# An antibody Fv against a Dehalococcoidia peptidase A2 domain

An aspartate in a loop of the target stands out at this site, with an arginine and a glutamate on neighbouring strands and a patch of leucines alongside. The target is a peptidase A2 domain-containing protein from a Dehalococcoidia bacterium, possibly just one domain of it. All structures and outcomes here are computed from models of the interface, and none is measured.

Target: MGQFRISIEVANPADGRFTPVETLVDTGAYYTMLPSSLLESLGLTPSREMRFRVADGSAQTWGVGQALFRIDGLETYSPVAFGPDGVFLLGAVTLEELALIADTTNKRLVPAEEVPAVGVRLAGSDG

Starting Fv: VH: EVQLQQSGAELVKPGASVKLSCTASGFTITSSSMHWVKQRPEQGLEWIGRIPTMFEWIKYDPKFQGKATITADTSSNAAYLQLSSLTSEDTAVYFCARFDSDSGYWGQGTLVTVSS VL: DIVLTQSPASLAVSLGQRATISCRASESLLFHGIERLHWYQQKPGQPPKLLIYRGSTLESGIPTRFSGSGSRTDFTLTINPVEADDVATYYCQQLSNSGSAFGGGTKLEIK

A model of the two together, with the target as the first chain:
Amino acid sequence: MGQFRISIEVANPADGRFTPVETLVDTGAYYTMLPSSLLESLGLTPSREMRFRVADGSAQTWGVGQALFRIDGLETYSPVAFGPDGVFLLGAVTLEELALIADTTNKRLVPAEEVPAVGVRLAGSDG
Amino acid sequence: EVQLQQSGAELVKPGASVKLSCTASGFTITSSSMHWVKQRPEQGLEWIGRIPTMFEWIKYDPKFQGKATITADTSSNAAYLQLSSLTSEDTAVYFCARFDSDSGYWGQGTLVTVSS
Amino acid sequence: DIVLTQSPASLAVSLGQRATISCRASESLLFHGIERLHWYQQKPGQPPKLLIYRGSTLESGIPTRFSGSGSRTDFTLTINPVEADDVATYYCQQLSNSGSAFGGGTKLEIK
């Protein structure tokens, strides 16, 4: 119900050659997760390991690195988890870097109209 | 084979509107941003605006706010540029393009001539 | 709004010599290790043709006598050696998520 697929592109910043991948937009995932074999073939390596809570409630440990992402011609730099083969998830952090939100009802990405900066106080605004 | 095929030349009167089309082949426009560029005779290139066609987050150069309207139709794999309230300053070749950090594909251009 | 300033506006170069075209950006074009600057060649009656992307990467099919260099705000297109087929106008372009801009162009002639 809250899931749909979109095509995105991923690259190693060292050479910037984008590879298209189809991903499931998953509102429950923080990090984008792509197969470790794919990411390693692009020359990417994890910089750390993290524990992930998966759907059955168990914990798994996967590597996390950084990649360039391109969605609809917009580009960002975002963490990516080095996951099992066949797992292609587009996570919240990558979307937030592009100021995009998932509209799961209409099965599309939409721009965020405003980005929160609620901790900022402007000079003279409140005395 | 990425190709952008633009509609034919237009001869229009001042004050009218015109809508130009750009049809993509070799890629689906939902995978990229489509751009429009103006070039007046013997002049440089002026960026008009772009549309990321999946979510239509349209941006215009301030000079073209109110003059240009960019739209897309994903079912026909096409982007459009509408120009309103035409004047002689709008006489130019208009290019559609797909720009990415690693590519730049252009249509052949459409000449718009505004003449009384 | 990023402004690109190209220089010179025109230049004449003898066959076999070097041509150098400058493009200066009003702010850095570097994005996570990628220079967001392209170089194009345009001949009369034709759309622009991509020569160099990301500041220095040669587009497939473009002769190696074209090269790009520079970083952040200062970029250079070099044509060496200049050949008769290189008579054209050359443009730099910046591209970001916010949009694009072009330099004013440089007309290259053979003398």
């Amino acid at each position: 119900m809250g899931q749909f697929r979109i095509s995105i592109e991923v690259a190693n910043p060292a050479d910037g050659r984008f590879t298209p991948v189809e991903t499931l937009v998953d509102t429950g995932a923080y990090y984008t997760m792509l197969p470790s074999s794919l990411l390693e073939s692009l020359g990417l390596t994890p910089s750390r390991e993290m524990r992930f809570r998966v759907a059955d409630g168990s914990a798994q440990t996967w590597g996390v690195g950084q990649a360039l992402f391109r969605i609809d011609g917009l580009e960002t730099y975002s963490p990516v988890a080095f996951g099992p083969d066949g797992v292609f998830l587009l996570g919240a952090v990558t979307l937030e870097e592009l100021a995009l939100i998932a509209d799961t009802t209409n099965k599309r990405l939409v721009p965020a109209e405003e980005v929160p900066a609620v901790g900022v106080r402007l000079a003279g605004s409140d005395g | 084979e990425v190709q952008l095929q633009q509609s034919g030349a237009e001869l229009v009167k001042p004050g009218a509107s015109v809508k130009l089309s750009c049809t993509a082949s070799g890629f689906t426009i939902t995978s990229s941003s489509m751009h429009w560029v103006k070039q007046r005779p013997e002049q440089g290139l002026e960026w008009i605006g772009r549309i990321p066609t999946m979510f239509e987050w349209i941006k215009y150069d301030p000079k073209f706010q109110g003059k240009a309207t960019i739209t897309a139709d994903t079912s026909s794999n096409a982007a459009y540029l509408q120009l309103s309230s035409l004047t002689s300053e709008d006489t130019a070749v208009y290019f559609c393009a797909r720009f990415d950090s690693d590519s730049g594909y252009w249509g052949q251009g459409t000449l718009v001539t505004v003449s009384s | 709004d990023i402004v690109l300033t190209q220089s010179p506006a025109s230049l004449a170069v003898s066959l076999g010599q070097r041509a150098t075209i400058s493009c200066r950006a009003s702010e850095s074009l570097l994005f996570h290790g990628i220079e967001r600057l392209h170089w194009y060649q345009q001949k009369p009656g034709q759309p622009p043709k991509l020569l160099i992307y990301r500041g220095s990467t040669l587009e497939s099919g473009i002769p190696t006598r074209f090269s790009g260099s520079g970083s952040r705000t200062d970029f250079t297109l070099t044509i060496n050696p200049v050949e008769a087929d290189d008579v054209a106008t050359y443009y730099c372009q910046q591209l970001s998520n916010s949009g694009s801009a072009f330099g004013g162009g440089t007309k290259l002639e053979i003398k």

Numbering is sequential along each chain. H: and L: mark the antibody's heavy and light chains, and target residues have no prefix.

Initially, CDR-H1 and CDR-H2 surround that aspartate, Asp72, largely with backbone hydrogen bonds. CDR-H3 meets Arg70 and Glu75, while CDR-L1 lies against Leu68, Thr76 and Tyr77. Each mutant is compared with its parent, the best design up to that point.

## 1. H:Pro52Ala, H:Asp100Tyr and L:Asn97Leu

Together, H:Pro52Ala, H:Asp100Tyr and L:Asn97Leu are predicted to destabilize the complex severely. In the parent, H:Pro52 rests on Asp72, H:Asp100 lies against Arg70, and L:Asn97 touches Leu74 while hydrogen-bonding to the Glu75 backbone. Leucine has no side-chain group to make that bond, but the mutant cannot be placed reliably, and no single substitution can be blamed.

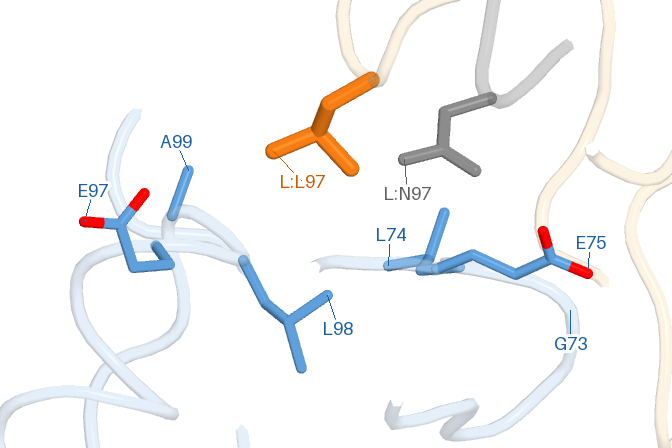
L:Asn97Leu near Leu74 and Glu75, with the old side chain gray, the new one orange and target residues blue. Throughout, dashed lines are the polar contacts of just the one model drawn; a bond that most other predictions lack is treated as absent in the text.

## 2. H:Ser101Asp

With H:Ser101Asp, the modelled interface deteriorates sharply. The serine hydrogen-bonds to Glu75, and an aspartate would set one carboxylate against another. Repulsion is a plausible cause, though the mutant's position is too uncertain to confirm it.

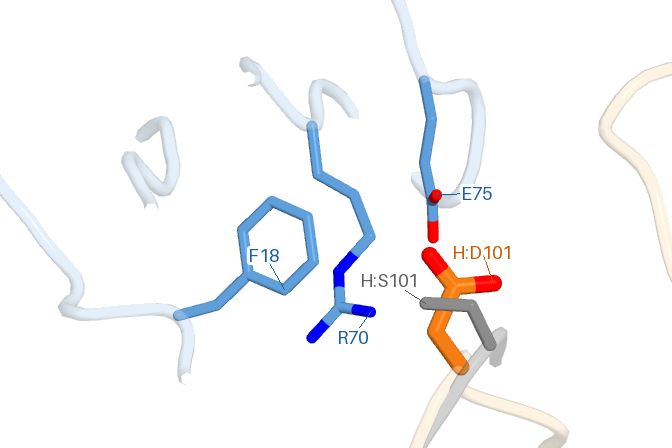
H:Ser101Asp laid onto the parent's pose, with Phe18, Arg70 and Glu75.

## 3. H:Ser32Asp

H:Ser32Asp is predicted to destabilize the complex. The backbone hydrogen bond to Asp72 survives, but the new carboxylate sits near Glu9. That like-charge pairing probably outweighs an added contact between H:Trp57 and Leu100.

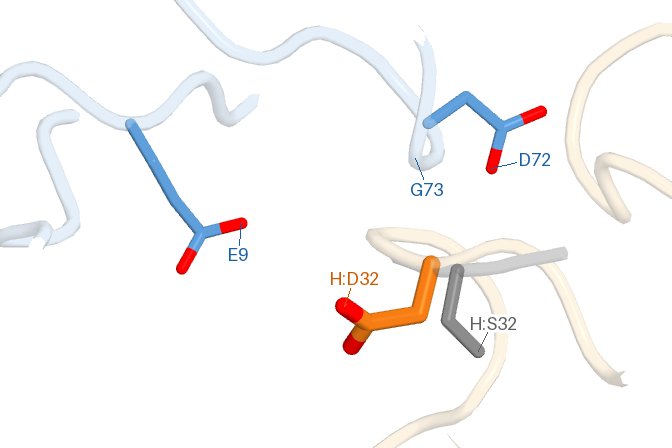
H:Ser32Asp with Glu9, Asp72 and Gly73.

## 4. H:Phe55Leu

The modelled interface improves with H:Phe55Leu, and this mutant becomes the parent. Phenylalanine spreads across Asp72, Leu74, Leu100, Leu109 and Pro111. Leucine gives up Leu74 and Pro111 but gains a backbone hydrogen bond to Asp72. The smaller side chain may let CDR-H2 settle around the aspartate while still reaching the hydrophobic patch.

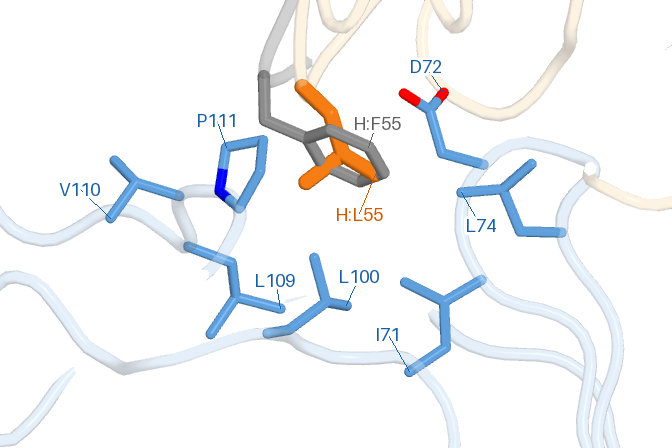
H:Phe55Leu among Asp72, Leu74, Leu100, Leu109 and Pro111.

## 5. H:Trp57Arg

On making H:Trp57Arg, the modelled interface deteriorates. Tryptophan covers Leu74 and Pro111, whereas arginine reaches only the proline. A flexible, charged side chain seems a poor replacement for a broad ring on this nonpolar surface.

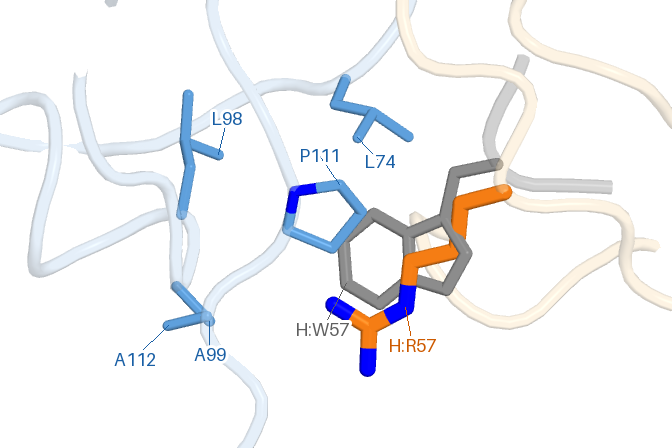
H:Trp57Arg beside Leu74 and Pro111.

## 6. H:Ser31Asp, H:Ser32Asn and H:Arg50Asn

Combining H:Ser31Asp, H:Ser32Asn and H:Arg50Asn is predicted to destabilize the complex. H:Asp31 remains peripheral, H:Asn32 keeps the backbone bond to Asp72, and H:Asn50 loses the arginine's glancing contact with Leu74. Nearby, H:Ser33 loses its hydrogen bond to the Asp72 backbone. That may be the cost, although it cannot be traced to one substitution.

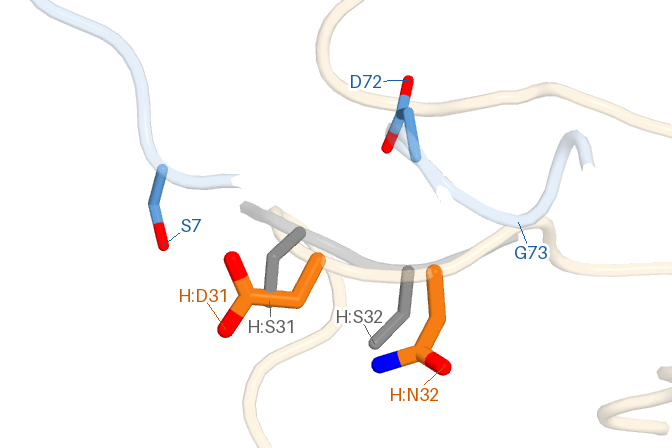
H:Ser31Asp and H:Ser32Asn near Ser7, Asp72 and Gly73.

## 7. H:Pro52Ala, H:Phe99Met and L:Thr57Asn

Combining H:Pro52Ala, H:Phe99Met and L:Thr57Asn is predicted to stabilize the complex, and all are carried forward. H:Ala52 touches Leu74 as well as Asp72, H:Met99 stays clear of the target like its predecessor, and L:Asn57 just brushes Asp15. Elsewhere, H:Ser33 gains a main-chain hydrogen bond with Asp72, H:Trp57 reaches Leu100, and H:Asp102 meets Phe18.

The loops appear to seat more closely, but the credit belongs to the set. Alanine at H:52, also present in mutant 1, is evidently acceptable in this setting.

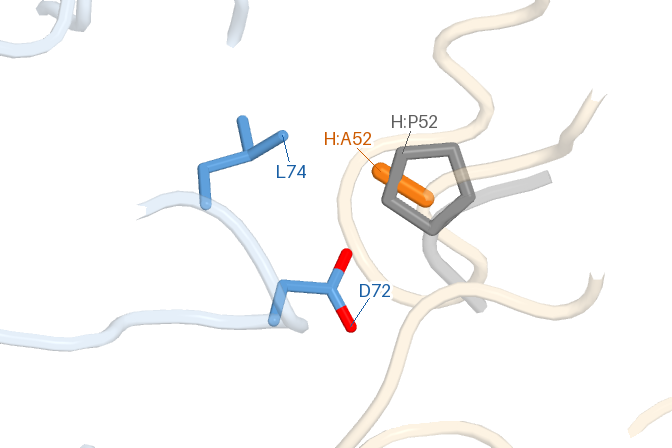
H:Pro52Ala beside Asp72 and Leu74.

## 8. L:Phe31Pro

L:Phe31Pro makes the modelled interface deteriorate. The ring lies on Thr76 and Tyr77, while proline makes no lasting contact. The heavy chain also loses contacts with Leu74, Leu100 and Glu75, suggesting that this light-chain residue helps position the whole Fv.

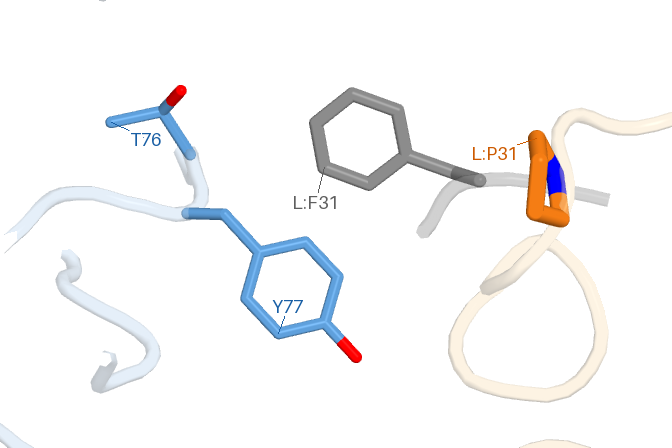
L:Phe31Pro beside Thr76 and Tyr77.

## 9. H:Met54Ser

H:Met54Ser leaves the modelled interface about level, so the parent stays. Serine keeps the backbone bond to Asp72 and replaces methionine's packing there with a further hydrogen bond. That gain may be offset by losing the H:Ser32 bond to Asp72 and the H:Asp102 contact with Phe18.

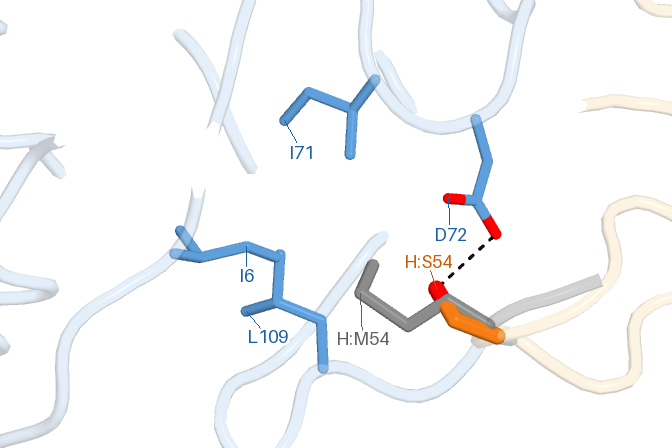
H:Met54Ser with Ile6, Asp72 and Leu109.

## 10. H:Leu55Arg

H:Leu55Arg is predicted to destabilize the complex. Arginine lies along Leu74, Leu100 and Pro111, losing Leu109 and the backbone bond to Asp72. H:Ser32 and H:Ser33 also release Asp72, and CDR-H1 bonds to Gly73 instead. The long, charged side chain seems to push the loops out of register.

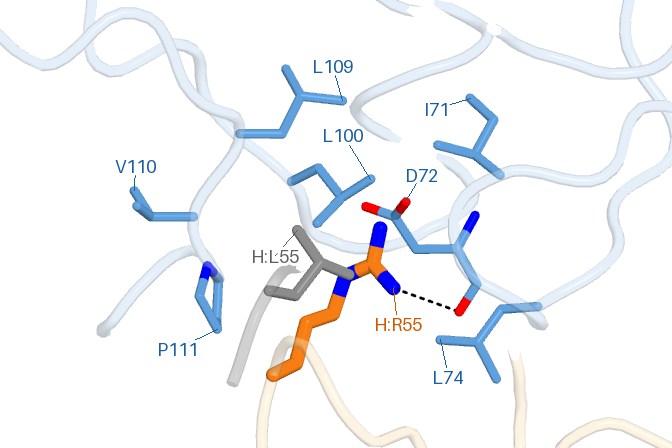
H:Leu55Arg among Asp72, Leu74, Leu100, Leu109 and Pro111.

## 11. H:Leu55Ile

With H:Leu55Ile, the modelled interface is essentially unchanged, and leucine is retained. Isoleucine packs less widely, keeping only Leu109, but preserves the backbone bond to Asp72. Both favored residues here make that bond, while phenylalanine and arginine do not, so it probably matters more than the extent of packing.

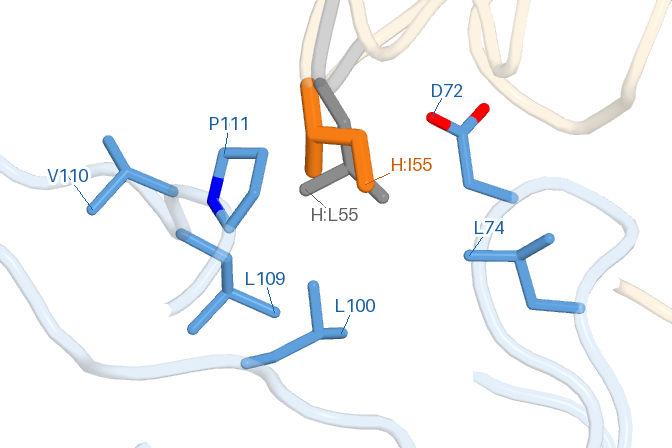
H:Leu55Ile with Asp72, Leu100 and Leu109.

## 12. H:Asp102Glu

H:Asp102Glu has little predicted effect and is not kept. Glutamate preserves the salt bridge to Arg70 but loses the hydrogen bonds to Arg17 and Phe18, along with the packing against Phe18. Compensation may come from a new salt bridge between H:Glu56 and Arg108, and from H:Arg98 no longer crowding the like-charged Arg70.

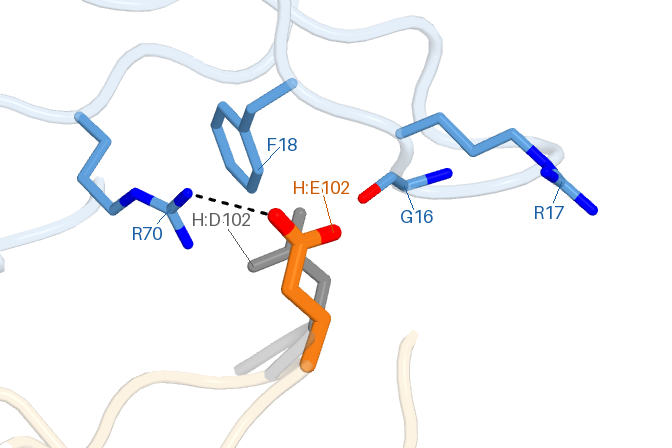
H:Asp102Glu with Arg17, Phe18 and Arg70.

## 13. H:Trp57Ile, L:His32Gln and L:Ser60Glu

The modelled interface deteriorates when H:Trp57Ile, L:His32Gln and L:Ser60Glu come together. H:Ile57 keeps Pro111 but loses Leu74 and Leu100, though H:Leu55 picks up Leu74. L:Gln32 stays on Tyr77 and adds a bond to its backbone, while L:Phe31 loses Thr76 and Tyr77. L:Glu60, like the serine, only grazes Arg17. The lost aromatic contacts echo mutants 5 and 8, but the individual effects cannot be separated.

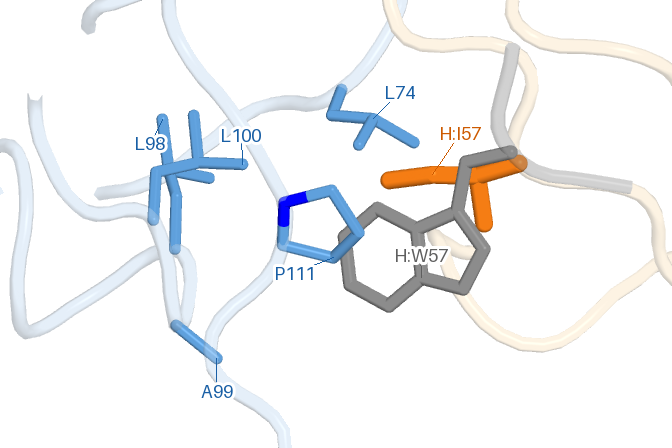
H:Trp57Ile beside Leu74, Leu100 and Pro111.

## 14. H:Asp100Ser

H:Asp100Ser is predicted to be roughly neutral, and the parent stands. The aspartate lies against Arg70 without forming a salt bridge, whereas serine hydrogen-bonds to it. H:Arg98 also ceases to sit close to Arg70. A negative charge therefore seems dispensable at H:100.

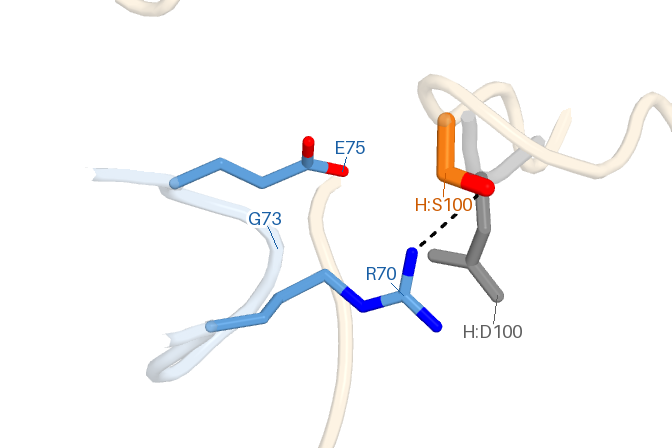
H:Asp100Ser with Arg70 and Glu75.

## 15. H:Ser31Gly

H:Ser31Gly is predicted to stabilize the complex and is kept. Serine only skims Asp72 and Gly73, but glycine makes a backbone hydrogen bond to Asp72. Having no side chain, it probably lets the main chain turn toward the aspartate.

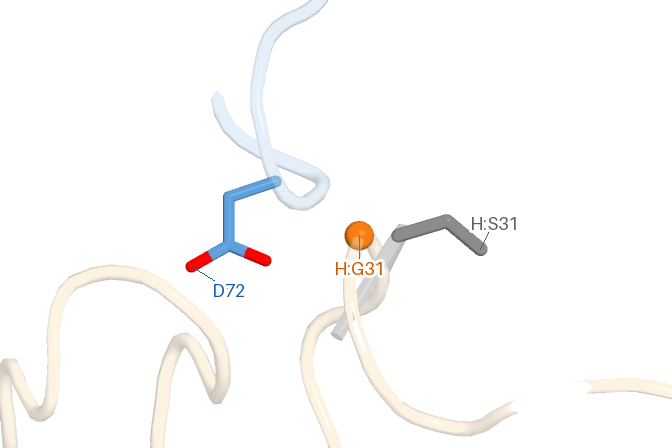
H:Ser31Gly beside Asp72.

## What this target wants

Mutant 15 is the best design overall, carrying H:Ser31Gly, H:Pro52Ala, H:Phe55Leu, H:Phe99Met and L:Thr57Asn. Its interface is confidently modelled and greatly improved over the starting one.

Final Fv: VH: EVQLQQSGAELVKPGASVKLSCTASGFTITGSSMHWVKQRPEQGLEWIGRIATMLEWIKYDPKFQGKATITADTSSNAAYLQLSSLTSEDTAVYFCARMDSDSGYWGQGTLVTVSS VL: DIVLTQSPASLAVSLGQRATISCRASESLLFHGIERLHWYQQKPGQPPKLLIYRGSNLESGIPTRFSGSGSRTDFTLTINPVEADDVATYYCQQLSNSGSAFGGGTKLEIK

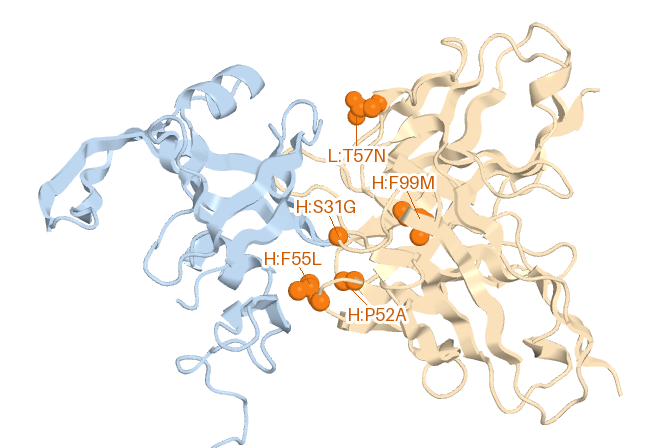
The final complex, with the target pale blue, the binder pale orange and side chains that differ from the start as orange spheres.

Above all, the predictions favor surrounding Asp72 with backbone hydrogen bonds from H:31 to H:33 and H:53 to H:55, and each retained mutant adds to that network. Glycine suits H:31, serine suits H:32, and either methionine or serine serves at H:54. H:55 prefers leucine or isoleucine, reaching Leu109, to phenylalanine or arginine.

Around this core, the models favor tryptophan at H:57 over Leu74, Leu100 and Pro111, and phenylalanine at L:31 against Thr76 and Tyr77. In CDR-H3, they favor serine at H:101 facing Glu75 and an acidic residue at H:102 for Arg70, while H:100 accepts aspartate or serine.

They disfavor carboxylates near Glu9 or Glu75, arginine on the hydrophobic patch, and substitutions that lose those aromatic contacts or draw the heavy-chain loops away from Asp72.